Fitting a nanobody to Bacillus subtilis YqhY

This site on YqhY, an uncharacterized Bacillus subtilis protein, mixes charged and greasy groups across helices and loops. A binder must cover exposed valines without depriving the neighboring carboxylates, lysine and backbone of their polar partners. All structures and changes in binding described here come from computation, with none measured in the laboratory.

Target sequence: MKDNSLLKMDHEDTHLGKVEIAPEVIEVIAGIAASEVDGVAEMRGNFATGVVERFGKVNHGKGVKVDLADDGITIDVYCVVTFGVSIPKVAASVQENIRQTLLNMTSLSINEINIHIVGIQFDTKAQEVQIDEEM

Starting nanobody: EVQLVESGGGLVQPGGSLRLSCAASGFTVSHYNMGWFRQAPGQEREFVALIRHSDDKTDYSDSAKGRFTISRDNAKNTVYLQMNSLKPEDTGVYFCAATVGKDGLYDADAYNYWGQGTQVTVSS

The predicted pose of the binder on its target:
């Protein structure tokens, strides 16, 4: 189960070989799709760090984990939502947008998309309020 | 497949009322920011009304404010535009649109899914 680093895509058979996608591509696509949803303030990937930004580039796969299984793909998404939103509706919108985007771009079958709300942003800036920051 | 179908347009006298419907299939309307836009001949689509999925807040163009009401019926997967006190300048094709995005909701370019439109004619 852990030995395939690439996902085989379903697409029109050209008889020229296979097409495969790295799981990291799925993470990036899902991360972008989640981050664009109204009500999502930020993606929070590695719970231990925010150091991903030290190289001056946004990690588009931040907050997404892809688990490969024989019967499909499981995606776990970790995001911060804006204070005052309907969390159930935002979470459902994130799930729906990720599924639609992956279907459109890759035709991959997704077993489940799990949404983890791991923070709330309290101010009008699109900046997350850290749990350990002074309030 | 995502599909939006508008209905309820027609010919109405100034001061009259119409209720437009936008029936959606292929997605759940309460998970999208939904907007109504209108287009008069030779003009660009202009914003009329929106309802946000994240907090159910609504907003209206200056010309629609106080006269039009956007609403949603989740059981029917349908968005409505109740138009009261109609004026000749409200004449045009009314489009339903949907997006998950949070930016530029007053701009037609922010919306990814569109219906075919329904004609509203307000004529004295």
């Amino acid at each position: 189960m852990k030995d395939n680093s690439l996902l085989k895509m379903d697409h029109e058979d050209t008889h020229l070989g296979k097409v495969e996608i790295a799981p990291e591509v799925i993470e990036v696509i899902a991360g972008i799709a989640a981050s664009e949803v109204d009500g999502v303030a930020e993606m929070r990937g590695n719970f231990a760090t925010g150091v991903v930004e030290r190289f001056g580039k946004v990690n588009h796969g931040k907050g997404v984990k892809v688990d490969l299984a024989d019967d499909g793909i499981t995606i776990d998404v970790y995001c911060v939502v804006t204070f005052g939103v309907s969390i159930p509706k935002v979470a459902a919108s994130v799930q729906e947008n990720i599924r639609q985007t992956l279907l459109n771009m890759t035709s991959l079958s997704i077993n489940e998309i799990n949404i983890h709300i791991v923070g709330i942003q309290f101010d009008t800036k699109a900046q997350e309020v850290q749990i350990d920051e002074e309030m | 497949e995502v599909q939006l179908v508008e209905s309820g347009g027609g010919l109405v006298q100034p001061g009259g009322s119409l209720r437009l419907s936008c029936a959606a299939s292929g997605f759940t309307v309460s998970h999208y920011n939904m907007g109504w836009f209108r287009q008069a001949p030779g003009q660009e689509r202009e914003f009329v009304a929106l309802i946000r999925h994240s907090d159910d807040k609504t907003d209206y163009s200056d010309s629609a404010k106080g006269r039009f009401t956007i609403s949603r019926d989740n059981a029917k997967n349908t968005v409505y535009l109740q138009m009261n006190s109609l004026k000749p300048e409200d004449t045009g094709v009314y489009f339903c649109a949907a997006t998950v995005g949070k930016d530029g909701l007053y701009d037609a370019d922010a919306y990814n899914y569109w219906g075919q439109g329904t004609q509203v004619t307000v004529s004295s």

Numbering runs sequentially along each chain rather than by an antibody scheme. The nanobody's three binding loops, CDR1 to CDR3, converge on the target's Asp38. It receives a hydrogen bond from binder Asn33, a salt bridge from Arg52 and a backbone hydrogen bond from Val100. Nearby, binder His31 lies against the target helix bearing Ser93 and Glu96. Each mutant is built on and compared with the template, the best design so far. All substitutions are in the binder.

The first mutant changes tyrosine 32 to glutamine, serine 54 to lysine and lysine 102 to asparagine, and is expected to be a weaker binder. In the template, Tyr32 rests on target Glu96, Ser54 hydrogen-bonds to target Asp38, and Lys102 bonds to the target backbone at Ser35 and Val40. The mutant cannot be placed reliably, so it is unclear which change matters.

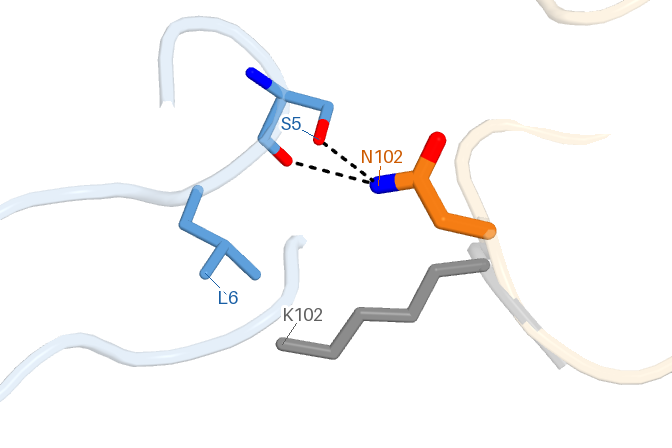
Lysine 102 to asparagine near target Ser5 and Leu6, with the old binder overlaid on the new pose, the old side chain gray, the new orange and the target blue. Each close-up shows one of several predicted models, with close polar atoms joined by dashes; only those that persist from model to model count as bonds in the text.

Tyrosine 32 to aspartate, serine 54 to glutamine and leucine 105 to lysine are together disfavored by the calculation. No dependable pose emerges. Aspartate may be repelled by target Glu96, and glutamine may crowd the spot where serine meets target Asp38 and Val85. Leu105 has no steady contact to lose.

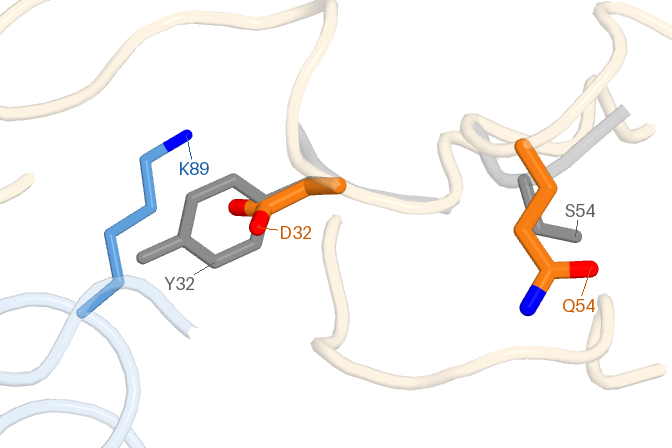
Serine 54 to glutamine and tyrosine 32 to aspartate, overlaid on the new pose, with target Lys89.

Histidine 53 to leucine, in CDR2, is expected to help slightly. Histidine bonds to the backbone of target Asp38 and lies against that residue and Val90, whereas leucine keeps only the packing on Asp38. A gain despite a lost hydrogen bond suggests that a nonpolar side chain suits this spot, perhaps because it sheds water more easily. This mutant becomes the template.

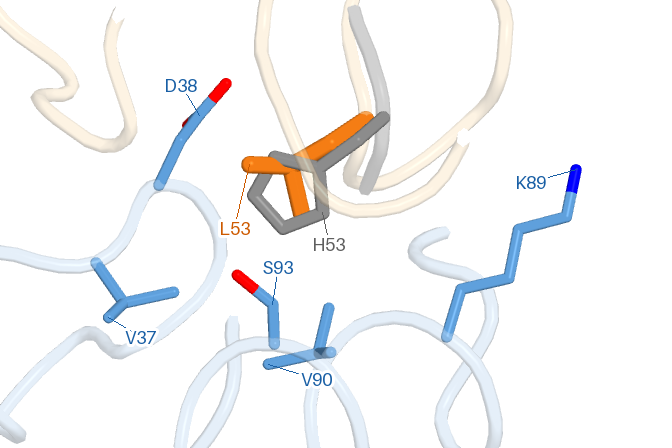
Histidine 53 to leucine, overlaid on the new pose, with target Asp38, Val90 and Ser93.

Arginine 52 to phenylalanine with valine 100 to histidine leaves predicted binding about the same. Target Asp38 loses its salt bridge and its hydrogen bond from binder Asn33. His100 keeps the backbone bond but trades target Val37 for Ser93 and Glu96, hydrogen-bonding to the latter. Gains along the helix may offset the losses at the loop.

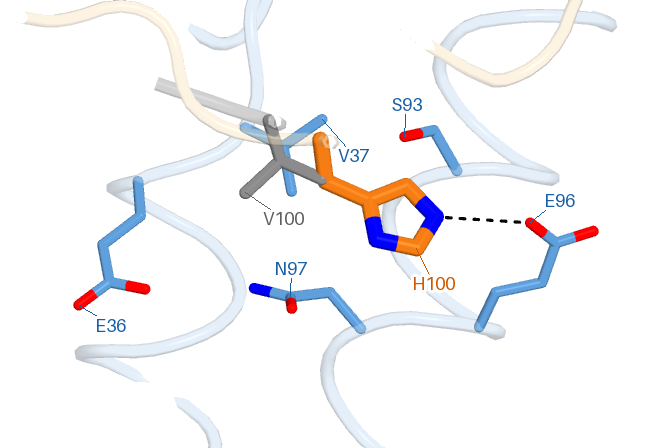
Valine 100 to histidine among target Val37, Ser93, Glu96 and Asn97.

Combining histidine 31 to leucine, aspartate 59 to asparagine and lysine 102 to asparagine is expected to hurt. Leucine cannot reproduce the hydrogen bond from histidine to target Glu96, and asparagine may fall short of the target's Val40 backbone, which lysine reaches. Both explanations are tentative because the new pose is uncertain.

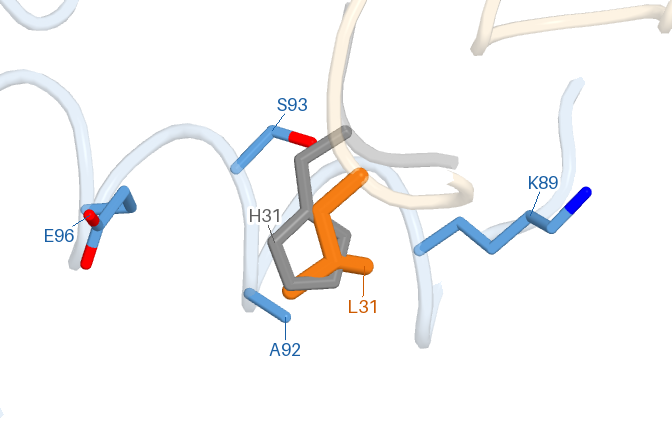
Histidine 31 to leucine beside target Ala92, Ser93 and Glu96.

The calculation strongly disfavors asparagine 33 to proline with valine 100 to isoleucine. Both original residues hold target Asp38, and the mutant finds no convincing placement. Proline removes a hydrogen-bonding side chain and constrains the backbone, making it a plausible cause, though the pair does not isolate it.

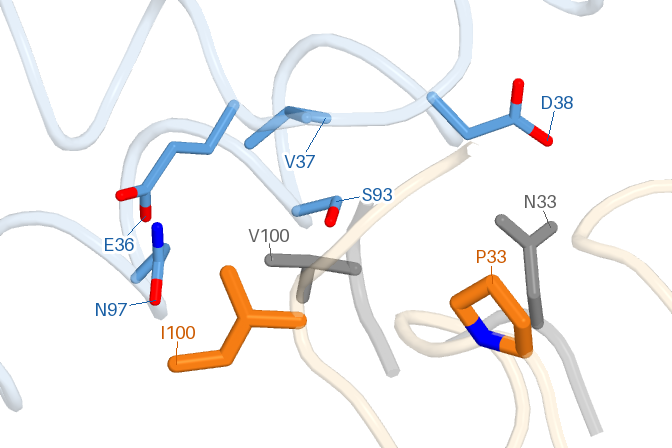
Asparagine 33 to proline and valine 100 to isoleucine around target Val37 and Asp38.

With valine 100 to phenylalanine and lysine 102 to tyrosine, the nanobody is expected to be a much weaker binder. Val100 normally sits against target Val37 and Asn97, with Lys102 against target Asp38. Two aromatic rings may keep CDR3 from approaching closely enough to pair backbones, although there is no trustworthy pose to confirm this.

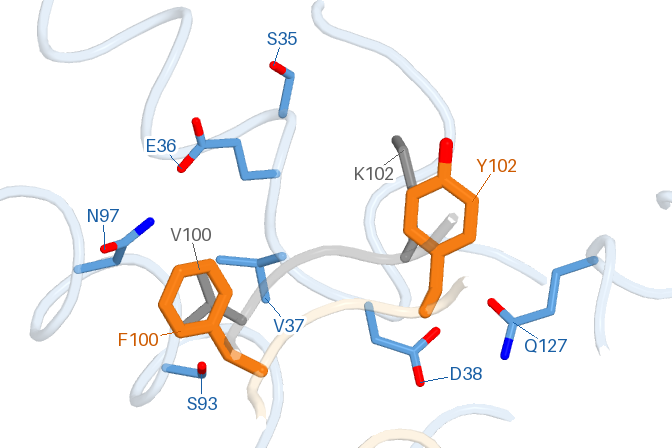
Valine 100 to phenylalanine and lysine 102 to tyrosine near target Val37, Asp38 and Asn97.

Tyrosine 32 to asparagine, aspartate 59 to glutamine and lysine 102 to valine make little computed difference. The pose shifts, and target Glu96 loses a light touch from Tyr32 and a hydrogen bond from binder His31. Val102 still lies against target Asp38 but lacks the bond to Val40, while binder Leu53 gains contact with target Ser93. Lysine therefore seems replaceable here, at least in this combination.

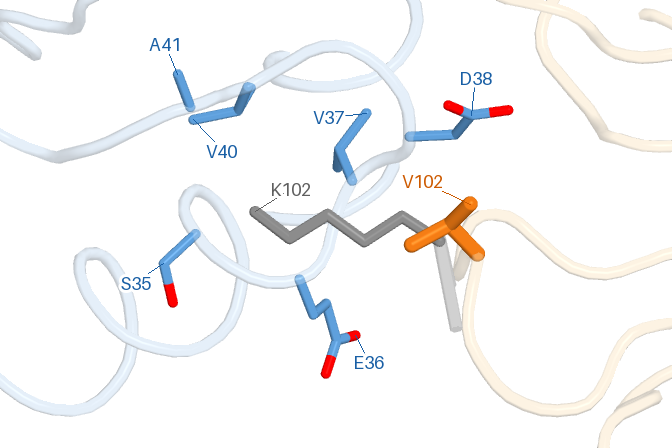
Lysine 102 to valine beside target Asp38 and Val40.

Aspartate 55 to phenylalanine with tyrosine 106 to asparagine is expected to weaken binding. Neither original residue touches the target steadily, and the mutant's placement is unresolved, so the contacts do not explain this result.

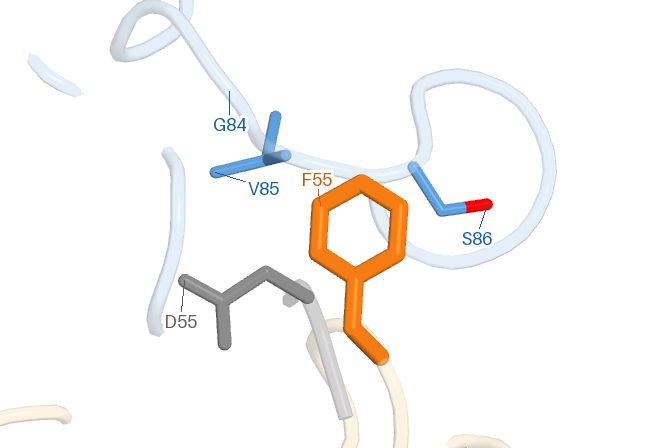
Aspartate 55 to phenylalanine near target Gly84, Val85 and Ser86.

Valine 100 to leucine, made alone, is disfavored. Valine branches right beside the backbone and fits against target Val37 and Asn97. Leucine branches one carbon farther out, which may suit that space less well, although its contacts cannot be assigned with confidence. Similar greasiness does not make two side chains interchangeable.

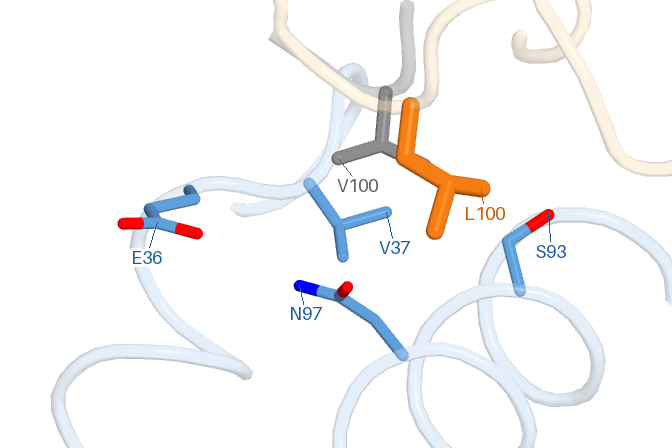
Valine 100 to leucine with target Val37, Ser93 and Asn97.

Valine 100 to isoleucine with leucine 105 to tyrosine is expected to be roughly neutral. Isoleucine, which branches like valine, preserves its contacts and adds target Ser93, while Tyr105 grazes target Asp38. The extra contacts bring no clear benefit and the template stays. Tolerance of isoleucine here does add to the suspicion that proline drives the earlier loss.

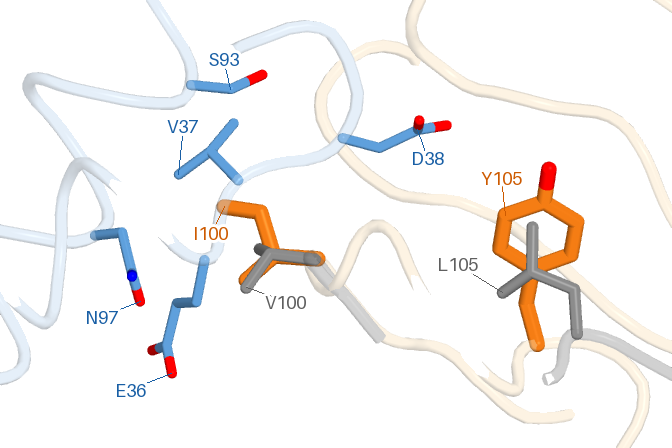
Valine 100 to isoleucine and leucine 105 to tyrosine near target Val37, Asp38 and Ser93.

Serine 54 to alanine, aspartate 55 to asparagine and tyrosine 106 to arginine are favored by the calculation. Alanine gives up serine's hydrogen bond to target Asp38 but keeps the packing on Asp38 and Val85 and the backbone bond with Ser86. Asn55 now brushes target Gly84, and position 106 remains without a steady contact. Removing an acid and adding a base may suit this acidic site, but no single substitution can take the credit. All three enter the template.

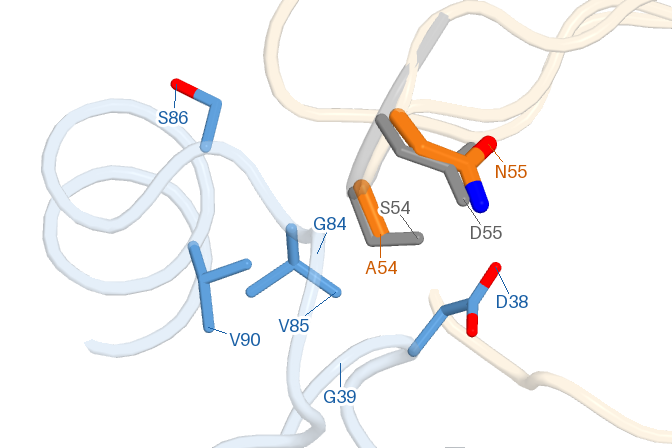
Serine 54 to alanine and aspartate 55 to asparagine beside target Asp38, Gly84, Val85 and Ser86.

Predicted binding hardly moves with phenylalanine 27 to methionine and valine 100 to methionine. Position 27 loses a faint contact with target Glu96. Met100 retains the backbone bond and, like histidine before it, leaves target Val37 for Ser93 and Glu96. Binder Tyr32 takes over from His31 in bonding to Glu96. A longer side chain can apparently fit at position 100 by lying along the helix.

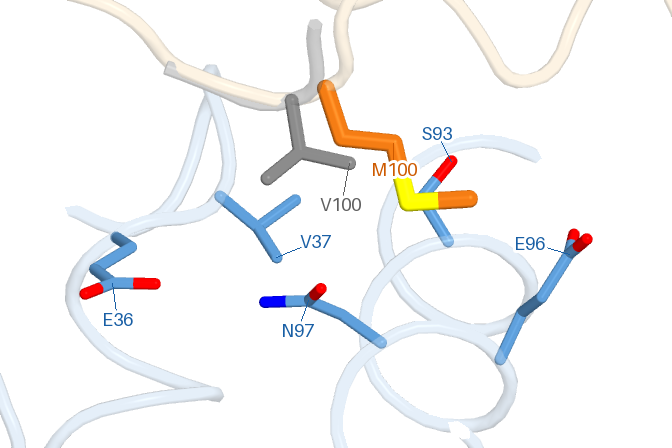
Valine 100 to methionine among target Val37, Ser93, Glu96 and Asn97.

Valine 100 to leucine, now tried alone on the updated template, is again expected to hurt. Valine's fit against target Val37 and Asn97 gives way to an uncertain pose. Since mutants carrying isoleucine or methionine can be neutral, shape is a likelier cause than size.

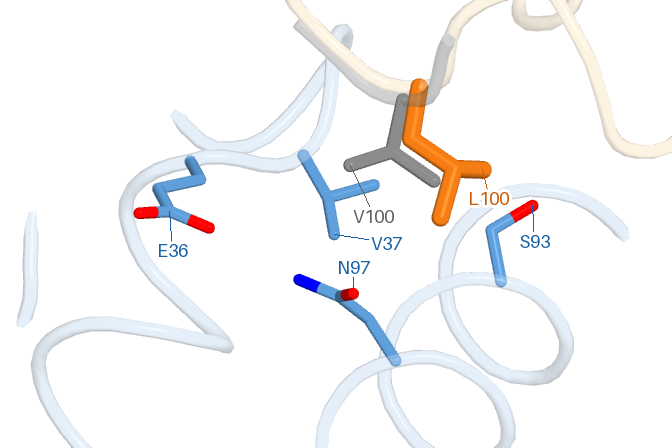
Valine 100 to leucine near target Glu36, Val37 and Asn97.

Histidine 31 to threonine, asparagine 33 to threonine and valine 100 to leucine give what is expected to be a weaker binder. Thr31 keeps the backbone bond to target Ser93 but loses histidine's helix packing and its bond to Glu96. Thr33 scarcely reaches target Asp38. Leu100 keeps its backbone bond while moving from target Val37 toward Ser93 and Glu96. New backbone bonds elsewhere apparently do not compensate.

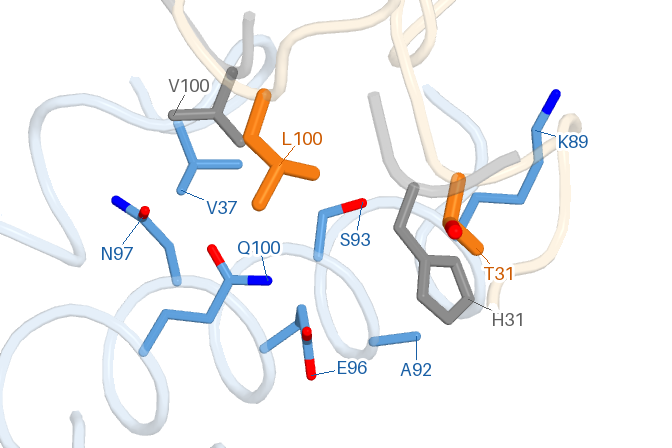
Histidine 31 to threonine and valine 100 to leucine with target Val37, Ser93 and Glu96.

Threonine 28 to arginine, alanine 54 to tryptophan and lysine 102 to threonine are expected to hurt greatly. In the template, Thr28 only skims target Glu96 and Lys102 meets target Asp38 and Val40, while Ala54 sits close enough to pair backbones with target Ser86. Tryptophan could wedge that pairing apart, but with three changes and no reliable pose this remains an inference.

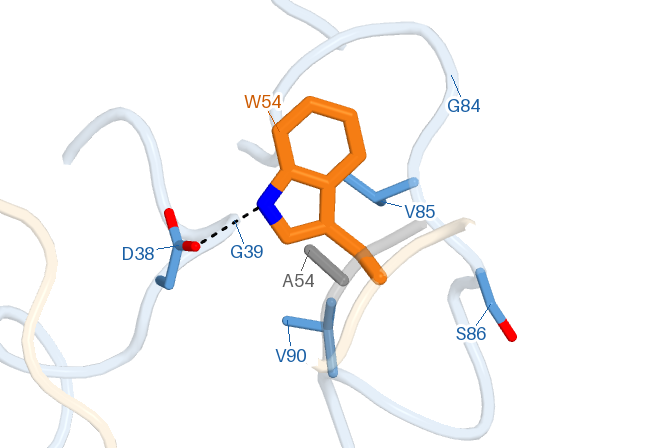
Alanine 54 to tryptophan beside target Asp38, Val85 and Ser86.

Leucine 53 to phenylalanine with aspartate 109 to glutamate is strongly favored by the calculation. In the current template, leucine lies against target Asp38, Val90 and Ser93. Phenylalanine keeps these and adds Lys89, whose long hydrocarbon stem offers a natural surface for a ring. Position 109 makes no steady contact before or after, so the ring is the likelier contributor, though it is not tested alone. Both substitutions are carried forward.

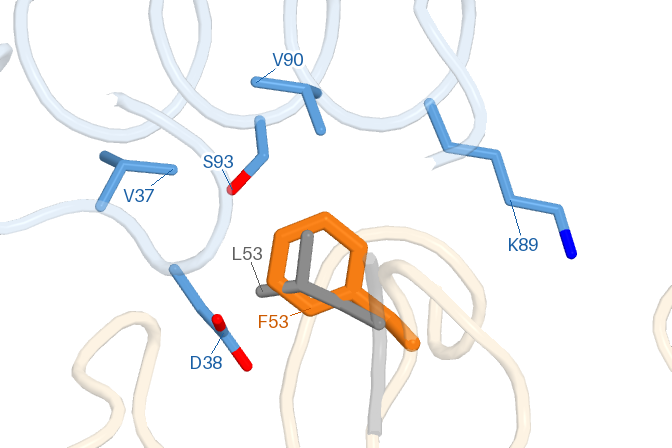
Leucine 53 to phenylalanine among target Asp38, Lys89, Val90 and Ser93.

Asparagine 33 to threonine, on its own, is expected to weaken binding. Asparagine packs against target Asp38 and hydrogen-bonds to it, whereas the shorter threonine makes only glancing contact. Binder Thr28 and Tyr32 also lose hold of target Glu96, and gains such as a salt bridge from binder Glu1 to target Arg99 do not make up the difference. This position seems to need reach as well as polarity.

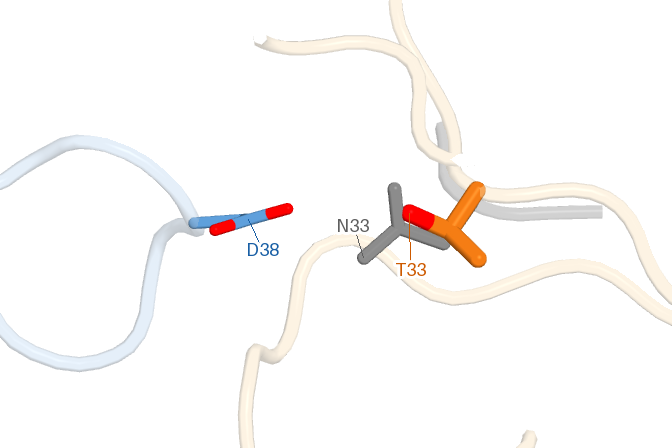
Asparagine 33 to threonine beside target Asp38.

The best design overall carries histidine 53 to phenylalanine, serine 54 to alanine, aspartate 55 to asparagine, tyrosine 106 to arginine and aspartate 109 to glutamate. It is expected to be a much stronger binder than the starting nanobody, with moderate confidence in the modelled interface.

Final sequence: EVQLVESGGGLVQPGGSLRLSCAASGFTVSHYNMGWFRQAPGQEREFVALIRFANDKTDYSDSAKGRFTISRDNAKNTVYLQMNSLKPEDTGVYFCAATVGKDGLRDAEAYNYWGQGTQVTVSS

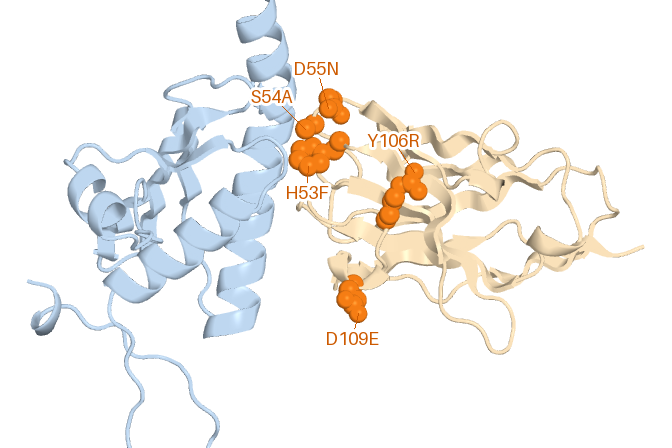
The final complex, with the target pale blue, the binder pale orange and side chains that differ from the start as orange spheres.

The predictions favor a binder that surrounds target Asp38 with polar partners and covers the adjacent helix with nonpolar surface. On the binder, that means asparagine at 33, a backbone hydrogen bond from 100, and a hydrophobic residue at 53, with phenylalanine in the best design. Arg52 adds a salt bridge, although one neutral mutant does without it. His31 holds the target helix near Glu96, and Asp56 pairs with target Lys89. Position 54 appears best kept small, and it needs no hydroxyl. Valine suits 100, where isoleucine, methionine and histidine are at best neutral in combination.

The clearest things to avoid are leucine at 100 and threonine at 33, each disfavored alone. Proline at 33, large side chains at 54, replacements for His31 and paired aromatic rings at 100 and 102 are also suspect, though that evidence comes only from mutants with several substitutions.